The starting design is a 90-residue helical minibinder, and its target is a bacterial SRPBCC domain-containing protein.

Target: MDTSTIPGFGLGVRSLVKTMEVAALPDDVWAAWTSNEGITSWWGPAAVNIELRIGGAYEILFSLDPPEGERGSEGCRVLAYVPGESLSFTWNAPPHLPLRSSNTWVVLSFDDAGSGRTAVRLVHTGFLDGPDWDDYMAYFDSAWGYVLDLLRDHWS

Starting binder: NEEKERKKLEKKIEKIIEEIEELKKENGLSSYSYFDQLKELFGDAKKDKDIVALKTVKIKLKNQLAMTLADIKYLKLKEEKEEEKEEEEQ

Backbone model:
């Protein structure tokens, strides 16, 4: 098998990994990431368009004032999912950073941690080498931390 | 009681707005018109005593705070890299 054809298995890509626990069951936490109502309830975007199917939209818009294409995750798509267990989607840089047209992607895992809790693992990957990629990684190292605090607070 | 809970929620939202404004001022960030719109929605929800609208605007303001904090951390990292580069060139 030629492993060079598998995304994220590729040479020269880097990843961010975030782990945390939330006080909710895996099915409920997974649902919070996979519907318009779910995202709205904890993340609070200005608009959301999620079509839960392979290649469906995964668009979270944080302001409607900028021109279309500069509002959030326009053009991002669902890559894969296993209900209650995992979700993967493409992701883009915020409008004010370079490399916004370059693909990265997120893989989320939701595991039963016992006592009505879920262990959430977020892997954001596809970052290449170079200073603009370093800045892109640094932005999301911080941003995912704050975003996942919102997720934790939703059930606290 | 409902009035107590609503007033507590209003005070939490006010603190979030103040924190965002202070962070933007301290870090030279421009005000984005969407943040101004959320403040207007808060004012309307408060006037109308609309607890559902208050809960909605709180979630959206918490997102704005998270984004503001992420932007600030990014800007500070860029400033540190520029300072290191200047020191190496001297």
């Amino acid at each position: 098998m030629d492993t060079s054809t598998i995304p994220g298995f590729g040479l020269g890509v880097r990843s961010l990994v975030k782990t945390m626990e939330v006080a909710a069951l895996p099915d409920d936490v997974w649902a919070a990431w996979t519907s318009n109502e779910g995202i709205t309830s904890w993340w609070g975007p200005a608009a959301v368009n999620i079509e839960l199917r392979i290649g469906g939209a995964y668009e979270i818009l944080f302001s409607l004032d900028p021109p279309e294409g500069e509002r959030g995750s326009e053009g991002c798509r669902v890559l894969a999912y296993v209900p209650g267990e995992s979700l993967s989607f493409t992701w883009n840089a915020p409008p004010h950073l370079p490399l916004r047209s370059s693909n990265t992607w997120v893989v989320l895992s939701f595991d039963d941690a016992g006592s009505g809790r879920t262990a959430v693992r977020l892997v954001h990957t596809g970052f290449l080498d170079g200073p603009d990629w370093d800045d892109y990684m640094a932005y999301f190292d911080s941003a995912w931390g704050y975003v996942l605090d919102l997720l934790r607070d939703h059930w606290s | 009681n409902e009035e107590k809970e609503r007033k507590k929620l209003e005070k939490k939202i006010e603190k979030i707005i103040e924190e965002i404004e202070e962070l933007k001022k301290e870090n030279g960030l421009s005000s984005y018109s969407y943040f101004d719109q959320l403040k207007e929605l808060f004012g309307d929800a408060k006037k109308d005593k609309d607890i559902v609208a208050l809960k909605t605007v709180k979630i959206k303001l918490k997102n704005q705070l998270a984004m503001t904090l992420a932007d600030i951390k990014y800007l500070k990292l860029k400033e540190e890299k520029e300072e290191e580069k200047e020191e190496e060139e001297q």

The binder's third helix supplies most of the interface, running from the target's Ser41 and Trp42, past Phe62 and Tyr146, to Asp135. From the second helix, the binder's Ser33 and Tyr34 reach the target loop carrying Asp65. All structures and binding changes here are computed, not measured. Mutations are always in the binder, and each mutant is compared with the parent, the best design so far.

Problem: The binder's Ser33 hydrogen-bonds to the target's Asp65, and its Leu69 rests against the target's Tyr146. Is S33N+L69K a stronger binder?

Solution: Yes, it is predicted to be stronger, and it becomes the parent. Asn33 bonds to Asp65 through its backbone, and the binder's Tyr32 now leans on Asp65 too. Lys69 still meets Tyr146, plausibly with its hydrocarbon stem. Either mutation could be responsible.

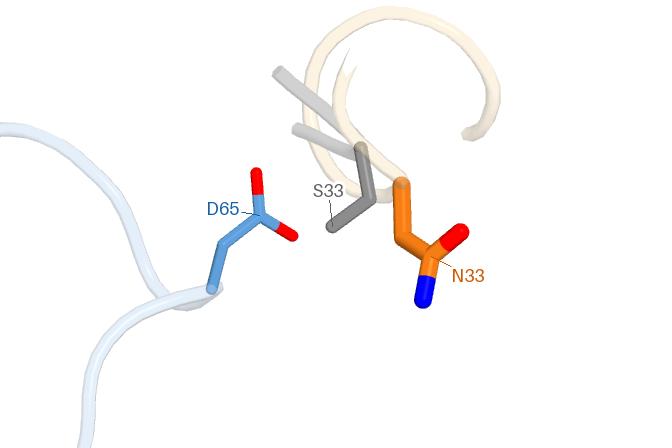
S33N beside the target's Asp65, with the old side chain gray, the new one orange and target residues blue. In every panel, a dashed line is a polar contact in that particular model; the discussion ignores those that don't recur across predictions.

Problem: The binder's Ala70 sits against the target's Ala143 and Tyr146. Is A70R a gain or a loss for binding?

Solution: Seemingly a large loss, by the prediction. Arg70 keeps those neighbors and hydrogen-bonds to the target's Tyr139, but the binder's Asn63 loses its bond to the target's Trp43 backbone and its contact with Gly44. A long, charged side chain may fit poorly here and shift the helix.

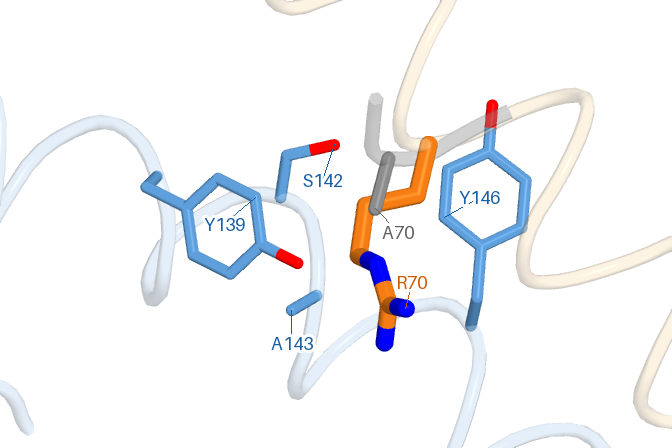
A70R among the target's Tyr139, Ser142, Ala143 and Tyr146.

Problem: The binder's Lys62 touches the target's Leu150 and forms a salt bridge with Asp153, while its Gln64 hydrogen-bonds to the target's Phe62 backbone. Does K62L+Q64K disrupt association?

Solution: No, modelled association is about the same, and the parent stays. Leu62 only grazes Leu150, and Lys64 finds no lasting partner. New contacts, from the binder's Tyr34 to the target's Ser63 and from its Asp71 to Tyr139, may compensate.

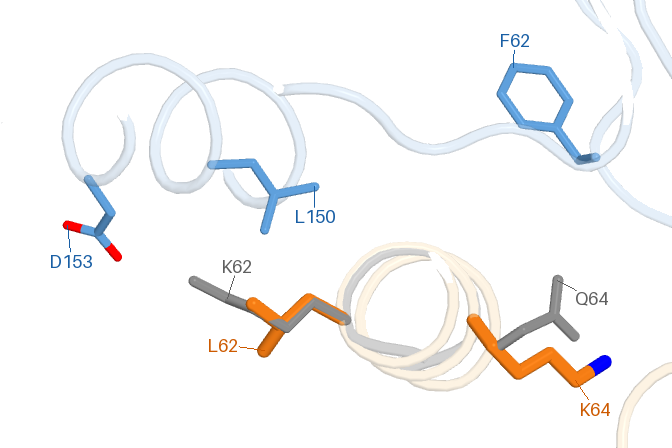
K62L+Q64K with the target's Phe62, Leu150 and Asp153.

Problem: The binder's Ile59 lies on the target's Ser41 and Trp42. Its Asn63 touches Trp43 and Gly44 and bonds to the Trp43 backbone. What does I59V+N63S do to binding?

Solution: Predicted binding is essentially unaltered, so neither mutation is kept. Val59 retains Trp42, Ser63 retains the backbone bond and Gly44, and the binder's Asp71 gains a bond to Tyr139. Smaller side chains of similar character appear to suffice.

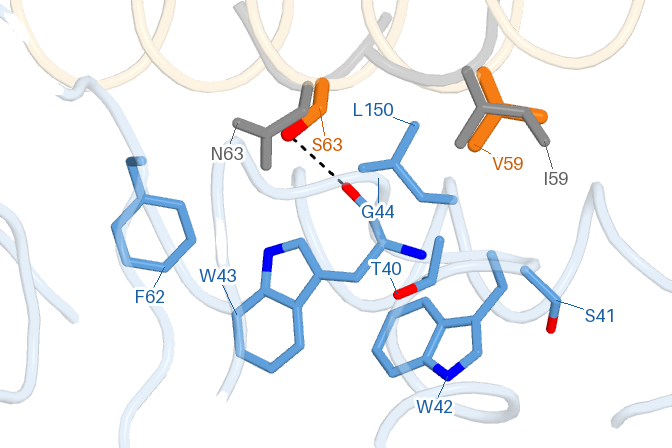
I59V+N63S near the target's Ser41, Trp42, Trp43 and Gly44.

Problem: The binder's Leu77 just brushes the target's Ala138. Is L77Y deleterious to binding?

Solution: No, it is predicted to be highly advantageous, and this mutant becomes the parent. Tyr77 lies against the target's Asp135 and Ala138 and hydrogen-bonds to Asp135. Its ring probably covers surface that leucine could not, while offering a hydroxyl to the acid. The gain comes even though the binder's Asn63 loses its bond to Trp43.

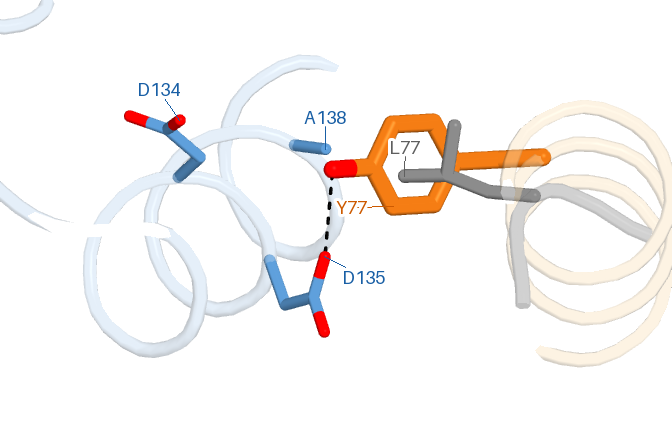
L77Y beside the target's Asp134, Asp135 and Ala138.

Problem: The binder's Ala70 contacts the target's Ala143 and Tyr146, while its Tyr77 bonds to Asp135 and covers Ala138. Does A70V+Y77W bind more strongly?

Solution: No, it is computed to be weaker. Val70 adds contact with the target's Tyr139, and Trp77 keeps its packing but lacks the hydrogen bond. The binder's Met67 also leaves the target's Phe62, although Asn63 regains its Trp43 bond. The missing hydroxyl is a plausible cause, but valine, which favors helices less than alanine, may contribute.

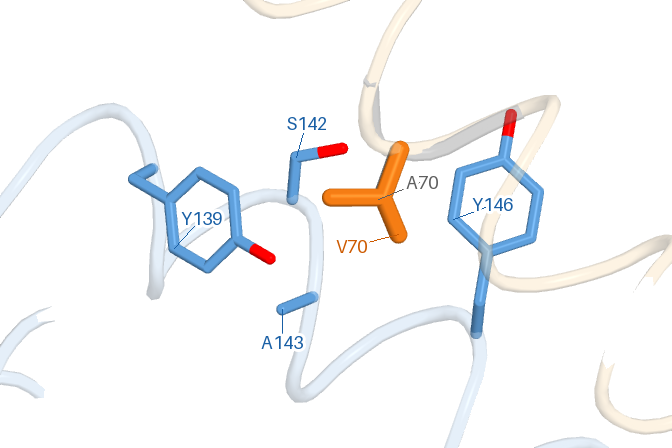
A70V among the target's Tyr139, Ser142, Ala143 and Tyr146.

Problem: The binder's Asn63 rests on the target's Trp43 and Gly44. Would you call N63L a gain or a loss?

Solution: Seemingly neither; the prediction is a wash, and Asn63 stays. Leu63 reaches the target's Trp43, Pro45, Phe62 and Leu150. These nonpolar neighbors should suit leucine, so the contacts do not explain the lack of benefit.

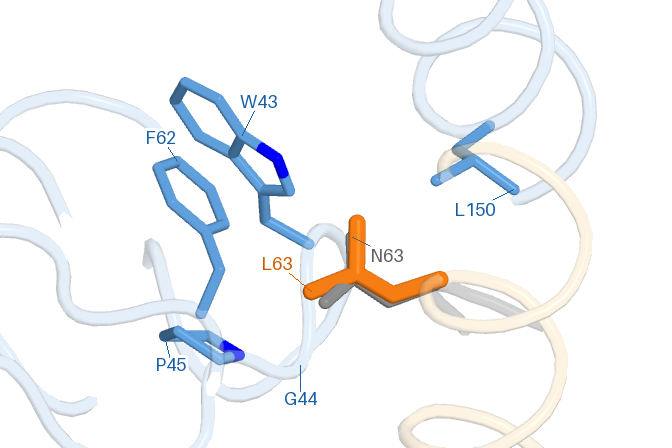
N63L with the target's Trp43, Gly44, Pro45, Phe62 and Leu150.

Problem: The binder's Tyr32, in a loop, now only skims the target's Asp65, and its Lys73 lies against Ser142. Does Y32T+K73D disrupt association?

Solution: No, association is predicted to improve, and both mutations pass into the new parent. Thr32 stays marginal, while Asp73 packs against and hydrogen-bonds to the target's Ser142 and Tyr146. A carboxylate is a natural acceptor for their hydroxyls, which suggests an explanation, though the mutations are not tested apart.

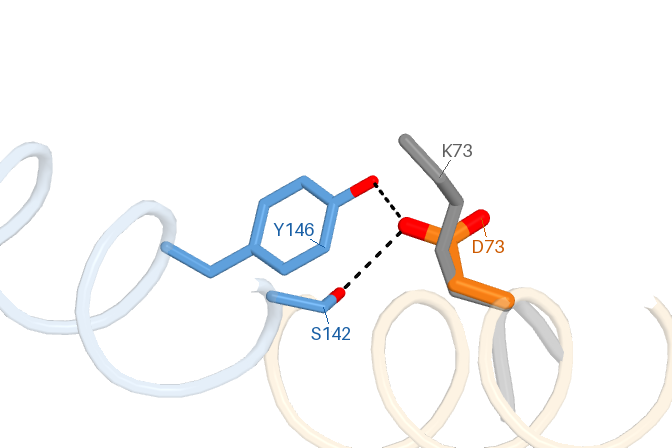
K73D beside the target's Ser142 and Tyr146.

Problem: The binder's Thr32 is at the fringe of the target's Asp65. Its Tyr34 rests on Ala46 and Ser63 and bonds to Asp65 through its own backbone. How does T32N+Y34N affect binding?

Solution: Computed binding hardly changes, and the parent stands. Asn32 has no stable contact, and the binder's Asn33 now touches Asp65 without bonding to it. Asn34 loses the ring's packing but keeps the backbone bond, which may matter more than the ring.

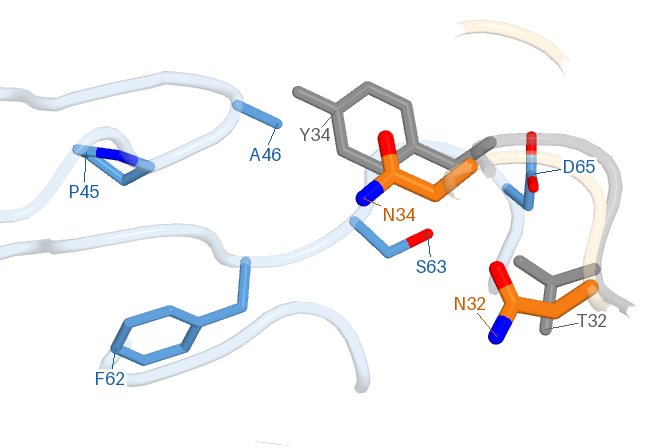
T32N+Y34N near the target's Ala46, Ser63 and Asp65.

Problem: The binder's Asn63 touches the target's Trp43, and its Lys78 forms a salt bridge with Asp135. Is N63S+K78E deleterious?

Solution: No, it is predicted to be neutral, and it is set aside. Ser63 bonds to the Trp43 backbone and touches Gly44, which the binder's Lys60 no longer does. Glu78 loses the salt bridge, but the binder's Lys81 pairs with Asp135 instead, perhaps cushioning the charge reversal.

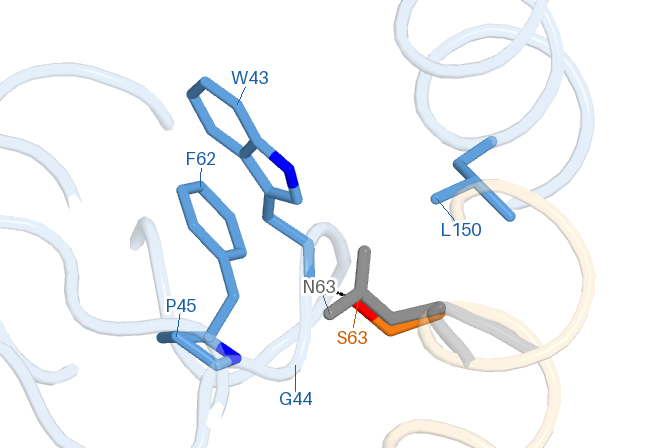
N63S with the target's Trp43, Gly44, Pro45, Phe62 and Leu150.

Problem: The binder's Asn63 and Met67 lie against the target's Trp43 and Phe62, respectively. Is N63M+M67K a stronger binder?

Solution: No, it is expected to bind about as well, so the parent remains. Met63 spans the target's Trp43, Gly44 and Phe62, and the binder's Thr32 gains a bond to Asp65. Lys67 still meets Phe62, its stem presumably standing in for methionine.

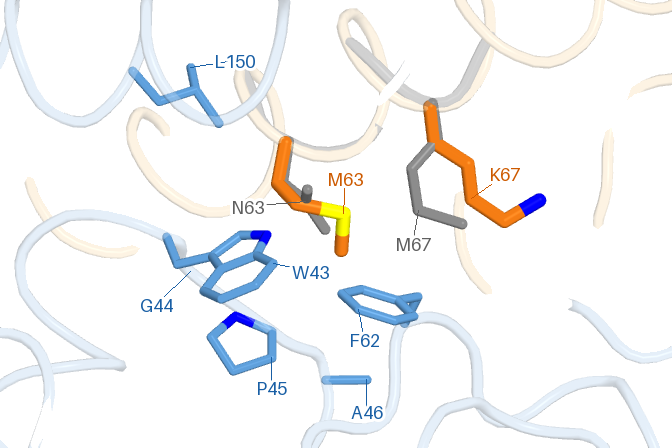
N63M+M67K near the target's Trp43, Gly44 and Phe62.

Problem: The binder's Met67 contacts the target's Phe62, and its Ala70 contacts Ala143 and Tyr146. Is M67G+A70L a gain or a loss?

Solution: Apparently neither in the model, and it is not carried forward. Gly67 gives up Phe62, while Leu70 adds the target's Tyr139 and Ser142. The two effects might cancel. Since leucine is tolerated here, bulk alone seems unlikely to explain arginine's result.

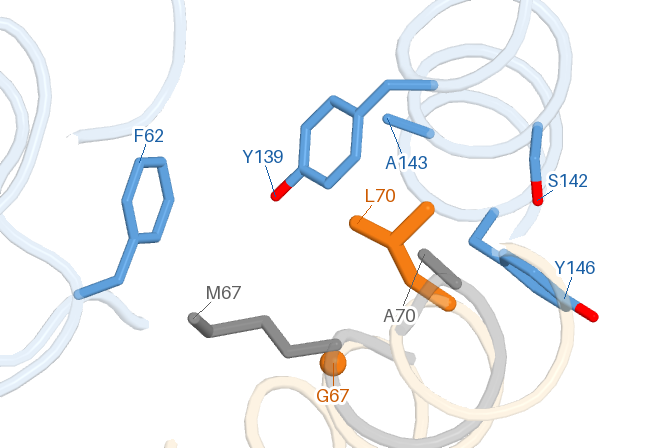
M67G+A70L with the target's Phe62, Tyr139, Ser142, Ala143 and Tyr146.

Problem: The binder's Tyr34 touches the target's Ala46 and Ser63 and makes a backbone bond to Asp65. Its Lys60 lies on Gly44 and hydrogen-bonds to the Pro45 backbone. Does Y34F+K60L disrupt association?

Solution: Yes, severely in the prediction, though the mutant cannot be placed reliably on the target, so its contacts are unknown. Leucine cannot donate lysine's side-chain hydrogen bond, and position 34 tolerates asparagine in an earlier mutant. That casts suspicion on K60L without isolating it.

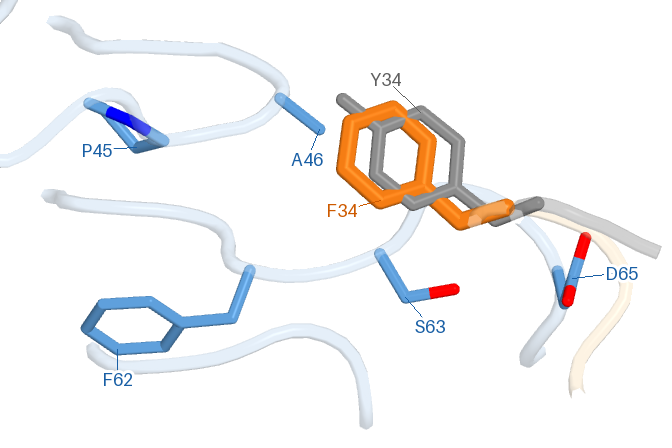
Y34F, laid onto the parent's pose, near the target's Ala46, Ser63 and Asp65.

Problem: The binder's Tyr74 nestles against the target's Leu97, Asp135 and Tyr139, and its Tyr77 bonds to Asp135 and covers Ala138. What follows for binding from Y74I+Y77F?

Solution: Predicted binding is reduced. Ile74 touches Ala138 and Tyr139 but leaves Leu97 and Asp135, and Phe77 packs without a hydrogen bond. Farther away, the binder's Ile59, Lys60 and Lys62 lose contacts while Asn63 gains some. As with tryptophan, the missing hydroxyl at 77 is a suspect, but the second mutation prevents a firm assignment.

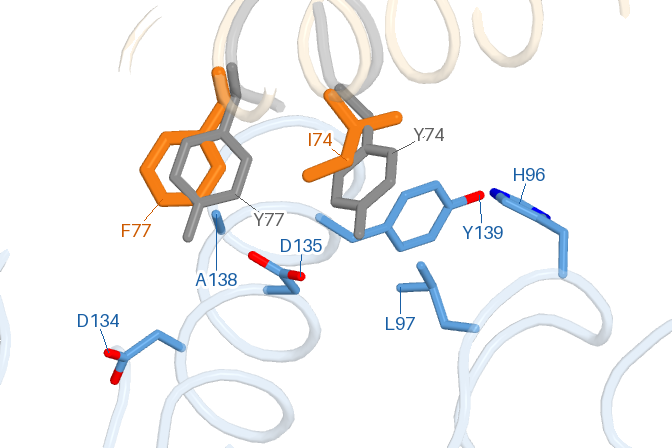
Y74I+Y77F with the target's Leu97, Asp135, Ala138 and Tyr139.

Problem: The binder's Asn33 makes a backbone bond to the target's Asp65, and its Asp73 bonds to Ser142 and Tyr146. Is N33H+D73S deleterious?

Solution: No, it is computed to be neutral, and the parent is retained. His33 preserves the backbone bond, and Ser73 still bonds to Tyr146, though not to Ser142. A short polar residue that reaches Tyr146 may be enough.

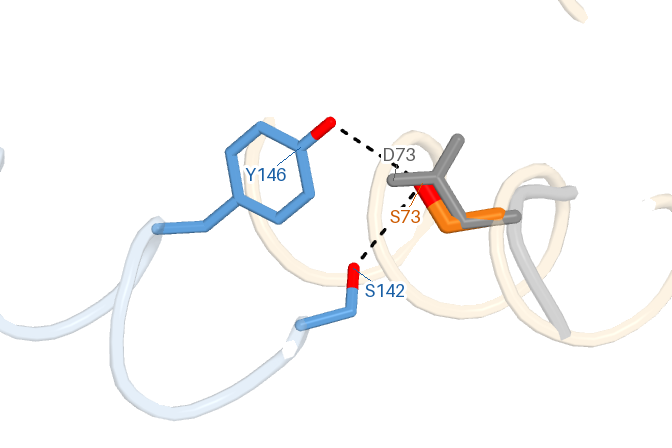
D73S beside the target's Ser142 and Tyr146.

The best design overall carries Y32T+S33N+L69K+K73D+L77Y. It is predicted to bind far better than the starting design, with a confidently modelled interface.

Final binder: NEEKERKKLEKKIEKIIEEIEELKKENGLSSTNYFDQLKELFGDAKKDKDIVALKTVKIKLKNQLAMTKADIDYLKYKEEKEEEKEEEEQ

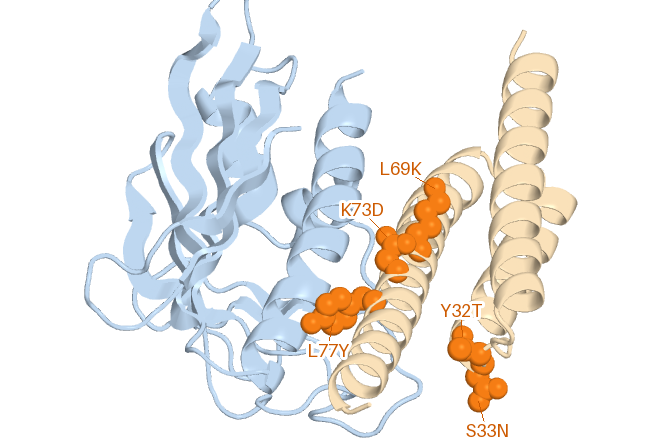
The final complex, with the target pale blue, the binder pale orange and side chains that differ from the start as orange spheres.

Against this target, the predictions most clearly favor tyrosine at binder position 77, covering the target's Ala138 and bonding to Asp135. They also appear to favor a short hydrogen-bonding residue at 73, facing Tyr146, along with Tyr74 against Leu97 and Tyr139 and Lys60 at the Pro45 backbone, although that evidence comes from paired mutations. Position 70 suits alanine and can accept leucine. Binder positions 33 and 34 hold the target's Asp65 through their backbones and allow some variety, as do 59, 62, 63, 67 and 78, where neither added packing nor a lost salt bridge reliably shifts predicted binding. The changes to avoid are arginine at 70 and the pairs that strip polar groups from 34 and 60 or from 74 and 77, and any replacement of Tyr77 deserves caution.